Mutations in a minibinder against a Nocardioides DUF6318 family protein

A lone tryptophan, set in a strand between an alanine and a serine, marks this site on a DUF6318 family protein from Nocardioides. The binder facing it was a helical protein of 66 residues. All structures were modelled, and each outcome came from comparing computed assessments of the interface, with nothing measured.

Target sequence: MRQHLAYAAAGAVVLALAGCGDDPEPQVADPTSTPSSSSSPSKSAAAEKEPWEKKTPEGAMAFSERWVSEFSTAFTTGHTEALKAASQASCATCDSFINLIDDVYKNGGTIEGNPWKLQDPAWSAPNGAAGTVAVTGTMRVPAQTITRTGVPPSTAPPTEQPYIFELEWTRDAWRVSRLLRDSQ

Starting binder: MSRREARRALRIFARKLREVGMGDDARYLWKKFREAKSAREFLRKQRVLIRYLLREYRARRRARRR

Predicted complex (target, then binder):
């Protein structure tokens, strides 16, 4: 009998769902890029892993935050190589973000805005250490402006939206295997 | 919702999670519940996780009934 917690959880979920549409096409307009590739020194990298390189719940959350940081850097610079390396081919939403960025910059455009931020990250490992790992959170999407040649600048207002990062650990690294925007 | 009501609901949910093999998630939710200043803060901060876990729980419950 699950209705007590389902009602409480549904009540909280219903409140969270009030403004949520699941849209895989990001409308990103304006991260203020200070492209700060990770400032963590790679001294003795083989001997000491960065937090996001550890196969732990904290590592998964740190990796998801790093992915958002790498996305924000790619968003304002047009350089998507790090984001591609952190994403698997199975992640259609990752590809959509990458293709959007590549398309804007290839055609002489720019994207401006403050960095995206994943708020209140939490992890799930439904199948334990051997199974699917997910990181959930609220993505704070700042106001963004996309400029394209011959088109008036387009500015999107800031939003908050639920996100779920499904992660796989392969070849000693986390990668995003699926990225979901939770519409419920 | 009061903290007492939320604790009772979480105890029930955590038990159900453990029944379907999601014990690590149950322990994580308890950790976050203890860290929160109020039931409202806990539910606000963990709403995305709770929705995801409920969806996963329902899927596993259906699979176990077969």
């Amino acid at each position: 009998m699950r209705q007590h917690l389902a009602y409480a959880a549904a009540g909280a979920v219903v409140l969270a769902l009030a403004g949520c549409g699941d849209d895989p096409e990001p409308q990103v307009a304006d991260p203020t890029s200070t492209p700060s590739s990770s400032s963590s020194p790679s001294k003795s990298a083989a001997a000491e892993k960065e937090p996001w390189e550890k196969k732990t719940p904290e590592g998964a959350m740190a990796f998801s935050e790093r992915w958002v940081s790498e996305f924000s850097t790619a968003f304002t610079t047009g350089h998507t190589e790090a984001l591609k390396a952190a994403s698997q081919a199975s992640c259609a939403t990752c590809d959509s973000f990458i293709n959007l960025i590549d398309d804007v910059y290839k055609n002489g455009g720019t994207i401006e805005g403050n960095p995206w931020k994943l708020q209140d990250p939490a992890w799930s490992a439904p199948n334990g250490a051997a199974g699917t790992v997910a990181v959930t959170g609220t993505m704070r999407v700042p106001a963004q402006t996309i400029t394209r040649t011959g088109v008036p600048p387009s500015t999107a207002p800031p939003t908050e939206q639920p996100y779920i990062f499904e992660l796989e650990w392969t070849r000693d690294a986390w990668r995003v295997s699926r990225l979901l925007r939770d519409s419920q | 919702m009061s903290r007492r009501e939320a604790r009772r609901a979480l105890r029930i949910f955590a038990r159900k999670l453990r029944e379907v093999g999601m014990g690590d998630d149950a322990r994580y939710l308890w950790k976050k519940f203890r860290e929160a200043k109020s039931a409202r803060e806990f539910l606000r901060k963990q709403r995305v996780l709770i929705r995801y876990l409920l969806r996963e729980y329902r899927a596993r419950r259906r699979a176990r009934r077969r």

Round 1. Arg8→Met was predicted to be tolerated, scoring level with the start. Neither side chain made a lasting contact with the target from this position in the binder's first helix. The starting design remained the running best.

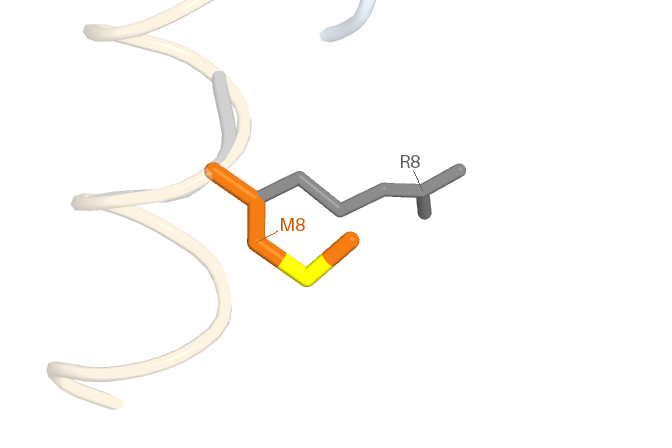
Arg8→Met, with no target residue near enough to draw; close-ups show old side chains in gray, new ones in orange and target residues in blue. The close-ups each come from a single predicted structure, whose polar contacts are dashed; the text follows the consensus of the predictions, so the two can differ.

Round 2. Leu49→Asn, in the third helix, was predicted to bind far better and became the running best. Leucine had simply rested against the target's Ala122. Asparagine kept that contact and hydrogen-bonded to the target's Ser124, while its backbone bonded to Thr136. A small amide probably suited these hydroxyl-bearing strands better than a hydrocarbon did, although the pose also shifted.

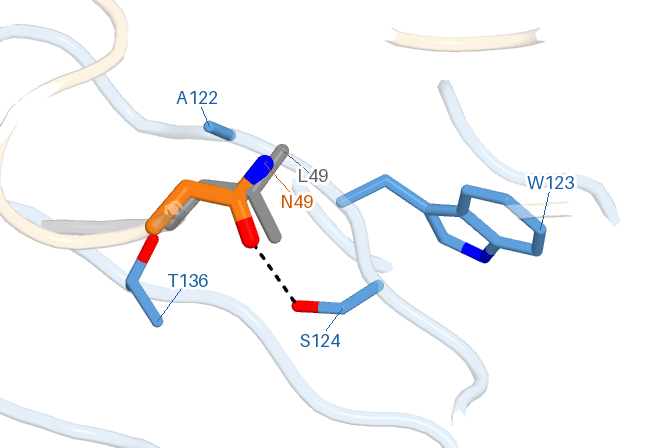
Leu49→Asn with target Ala122, Trp123, Ser124 and Thr136.

Round 3. Val20→Asn/Arg47→Lys/Asn49→Pro scored far below the running best. The model could no longer place the binder with confidence. Previously, Val20 had no stable contact, Arg47 had hydrogen-bonded to the target's Thr138, and Asn49 had bonded to the strands. Proline lacks both the side-chain amide and a backbone NH, making it a plausible cause, but it was not tested alone.

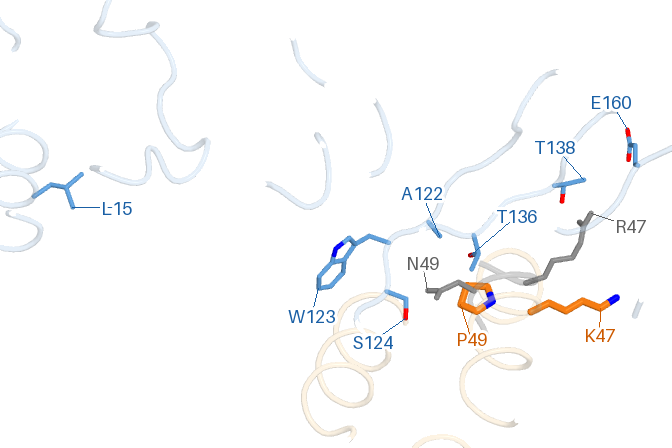
Asn49→Pro and Arg47→Lys with target residues including Ala122, Ser124, Thr136 and Thr138.

Round 4. Asp24→Glu/Val48→Ile/Glu56→Gln was predicted to be advantageous, and all three were carried forward. In the second helix, Asp24 had only grazed the target's Trp123, whereas the longer glutamate lay against both Trp123 and Ala125. Ile48 added the target's Thr138 to valine's contacts with Thr136, Gly137 and Pro162. Position 56 moved from the target's Pro126 to Asn127. Fuller packing may explain the gain, though no single mutation could be credited.

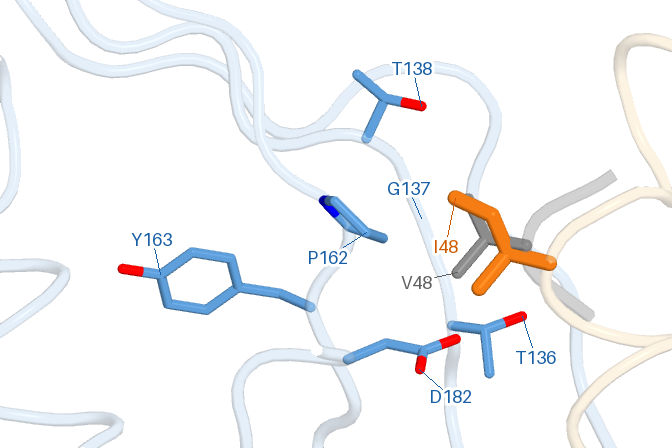
Val48→Ile with target residues including Thr136, Gly137, Thr138 and Pro162.

Round 5. Arg55→Lys left predicted binding about unchanged and was not kept. Arginine had formed a salt bridge from the third helix to the target's Asp182, and lysine found no consistent partner. That bridge therefore appeared dispensable.

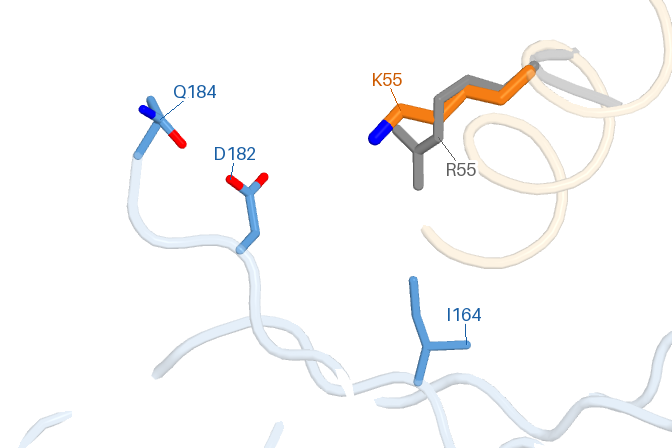
Arg55→Lys with target Ile164, Asp182 and Gln184.

Round 6. Asp25→Leu/Gln56→Met was predicted to be severely damaging. No reliable pose emerged. The binder's Asp25 had touched the target's Ser124 and hydrogen-bonded to Asn127 and the backbone of Ala125, while Gln56 had leaned on Asn127. Two hydrophobic side chains may have been a poor match for this polar loop, but their effects could not be separated.

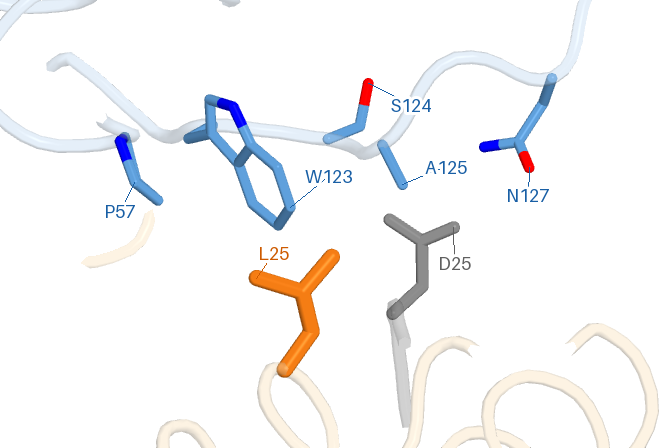
Asp25→Leu, laid onto the earlier pose, with target residues including Ser124, Ala125 and Asn127.

Round 7. Arg44→Glu scored about level with the running best, which stayed in place. Reversing this third-helix charge removed a salt bridge to the target's Asp120. The binder's neighbouring Lys45 formed one instead, which may have compensated.

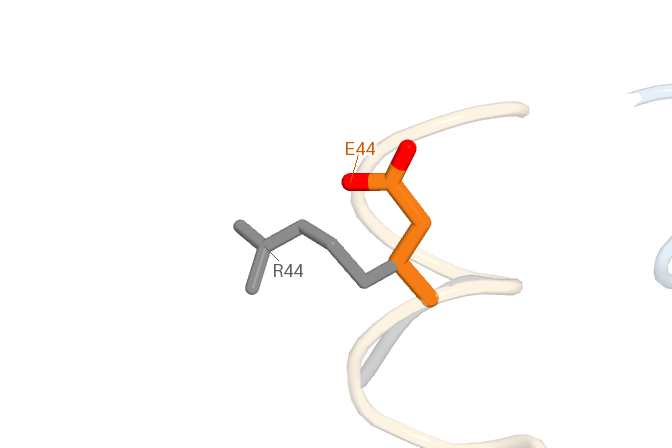
Arg44→Glu, with no target residue near enough to draw.

Round 8. Ile48→Phe was predicted to be tolerated, with no gain to carry forward. Of the four target residues under isoleucine, the ring touched only Pro162. In the shifted pose, the binder's Leu43 reached the target's Leu15 and its Arg51 bonded to the backbone of Asp182, perhaps offsetting the lost packing.

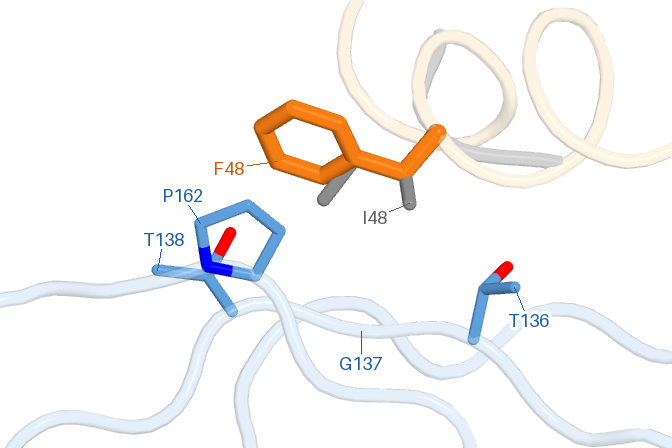
Ile48→Phe with target Thr136, Gly137, Thr138 and Pro162.

Round 9. Ile48→Pro was predicted to bind far worse. From the same target patch, proline retained only Thr136, and the binder's adjacent Asn49 lost a hydrogen bond to the backbone of the target's Trp123. Since phenylalanine had also shed contacts without penalty, distortion of the helix by proline seemed a likelier cause than lost packing alone.

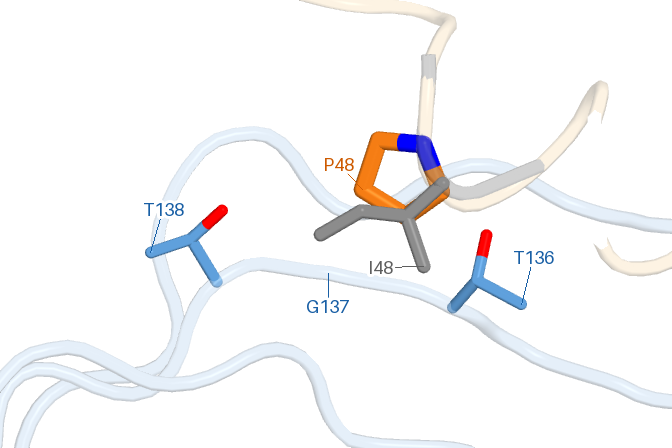
Ile48→Pro with target Thr136, Gly137 and Thr138.

Round 10. Arg60→Gln scored below the running best. From late in the third helix, arginine had lain against the target's Asn127 and hydrogen-bonded to its backbone. Glutamine scarcely reached that residue, and the binder adopted a different pose. Arginine's long hydrogen-bond donor probably helped hold the helix to this loop.

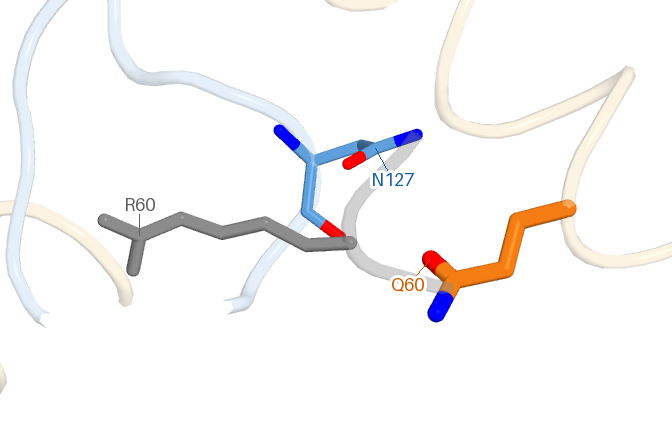
Arg60→Gln with target Asn127.

Round 11. Glu24→Asp/Ile48→Val was predicted to be damaging. The shorter aspartate only brushed the target's Trp123 and Ala125, and valine gave up the target's Thr138. This undid two mutations from round 4 while keeping Gln56, suggesting that the extra length mattered at one or both positions.

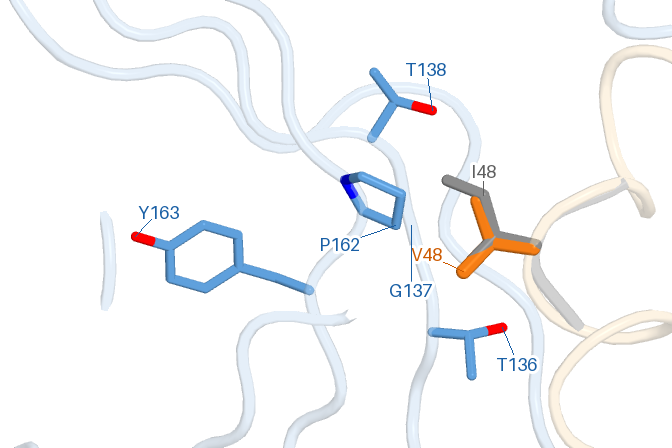
Ile48→Val with target Thr136, Gly137, Thr138, Pro162 and Tyr163.

Round 12. With Arg51→Lys, the design was predicted to bind far worse. This third-helix arginine had formed a salt bridge with the target's Asp182, rested on Gln184 and bonded to its backbone. Lysine held none of these, and the pose changed. Charge alone was apparently insufficient, perhaps because arginine's broad guanidinium group can engage several acceptors at once.

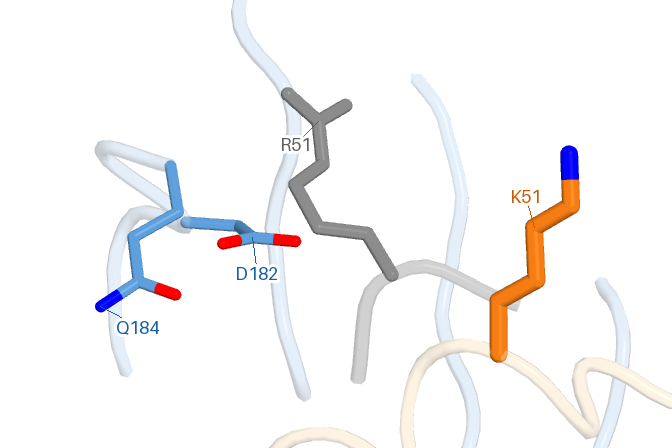
Arg51→Lys with target Asp182 and Gln184.

Round 13. Tyr52→Phe/Arg55→Lys was predicted to be tolerated but did not replace the running best. Phenylalanine kept tyrosine's packing on the target's Ala134, Thr136 and Ile164, exchanging Ser124 for Pro126. This time Lys55 preserved the salt bridge to the target's Asp182. The ring at position 52 seemed able to serve without its hydroxyl.

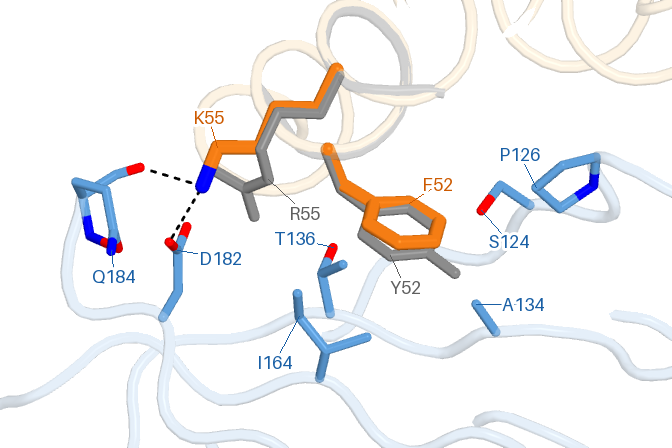
Tyr52→Phe/Arg55→Lys with target residues including Ala134, Thr136, Ile164 and Asp182.

Round 14. Asp25→Ala scored much the same as the running best and was set aside. Alanine lost the hydrogen bonds to the target's loop and made only glancing contact with Ala125, while the binder's Glu24 gained a bond to the backbone of the target's Ala129. Losing aspartate was thus unlikely to explain round 6 by itself, leaving leucine's bulk, Met56 or both as candidates.

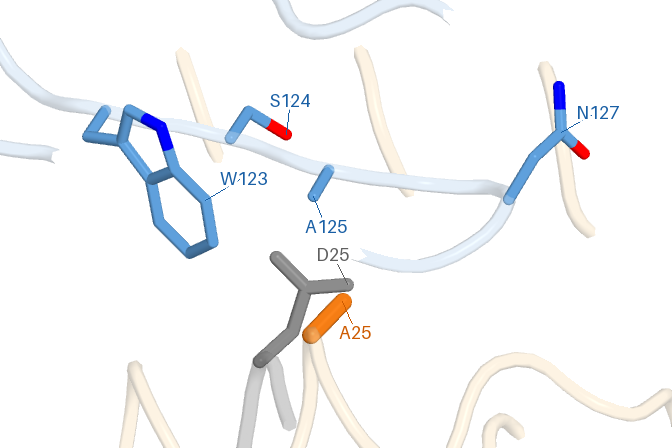
Asp25→Ala with target Trp123, Ser124, Ala125 and Asn127.

Round 15. Tyr28→Ile was predicted to be highly damaging. From the second helix, tyrosine had spanned the target's Pro57 and Trp123, but isoleucine reached only the tryptophan. The binder's Glu24 also lost its packing on the target's Trp123 and Ala125. A flat aromatic ring probably covered this surface better than a short, branched side chain could.

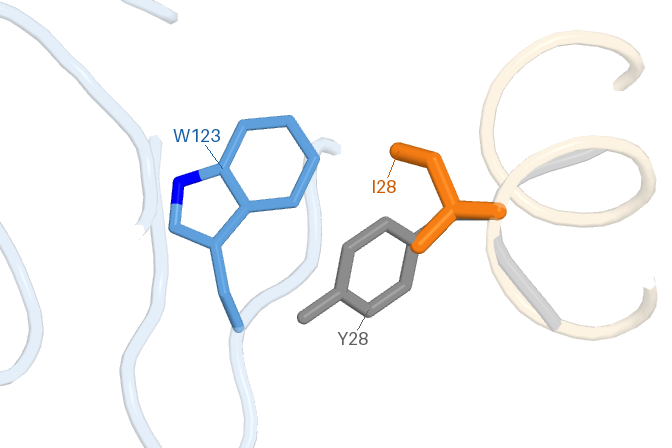
Tyr28→Ile with target Trp123.

Round 16. Arg3→Tyr/Ile12→Gly scored above the running best and was kept. Neither first-helix position had a persistent target contact before or after, so direct contacts did not explain the gain. The pose shifted, with the binder's Asn49 regaining a hydrogen bond to the target's Ser124, and its Asp25 and Tyr52 settling against the target's Pro126.

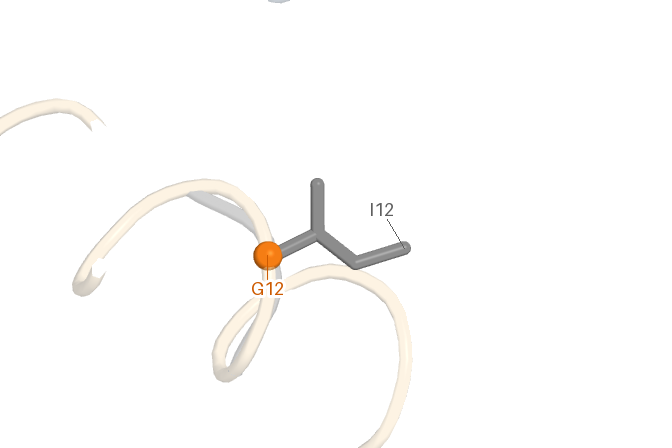
Ile12→Gly, with no target residue near enough to draw.

The round 16 design was the overall best, predicted to bind far better than the start and modelled with a confident interface. It carried Arg3→Tyr/Ile12→Gly/Asp24→Glu/Val48→Ile/Leu49→Asn/Glu56→Gln.

Final binder: MSYREARRALRGFARKLREVGMGEDARYLWKKFREAKSAREFLRKQRINIRYLLRQYRARRRARRR

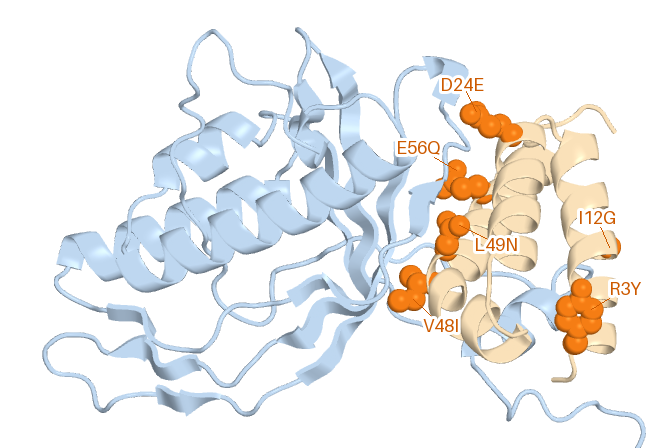
The final complex, with the target pale blue, the binder pale orange and side chains that differ from the start as orange spheres.

For this target, the predictions favored a binder whose third helix lay across the strands, with asparagine at position 49 bonding to the target's Trp123 and Ser124. They favored arginine at binder position 51 for the target's Asp182 and Gln184, arginine at 60 for the Pro126–Asn127 loop, and tyrosine at 28 against Pro57 and Trp123. Binder position 48 suited a sizeable hydrophobic residue near the target's Pro162, either isoleucine or phenylalanine, and the Glu24/Ile48 pair outperformed its shorter counterparts. Either tyrosine or phenylalanine served at 52, over the target's Ala134, Thr136 and Ile164.

Binder positions 8, 44 and 55 accepted the substitutions tried, as did 25 with alanine. The predictions argued against proline in the middle of the third helix, lysine at 51, glutamine at 60, isoleucine at 28, and the hydrophobic Leu25/Met56 pair beside the target's polar loop.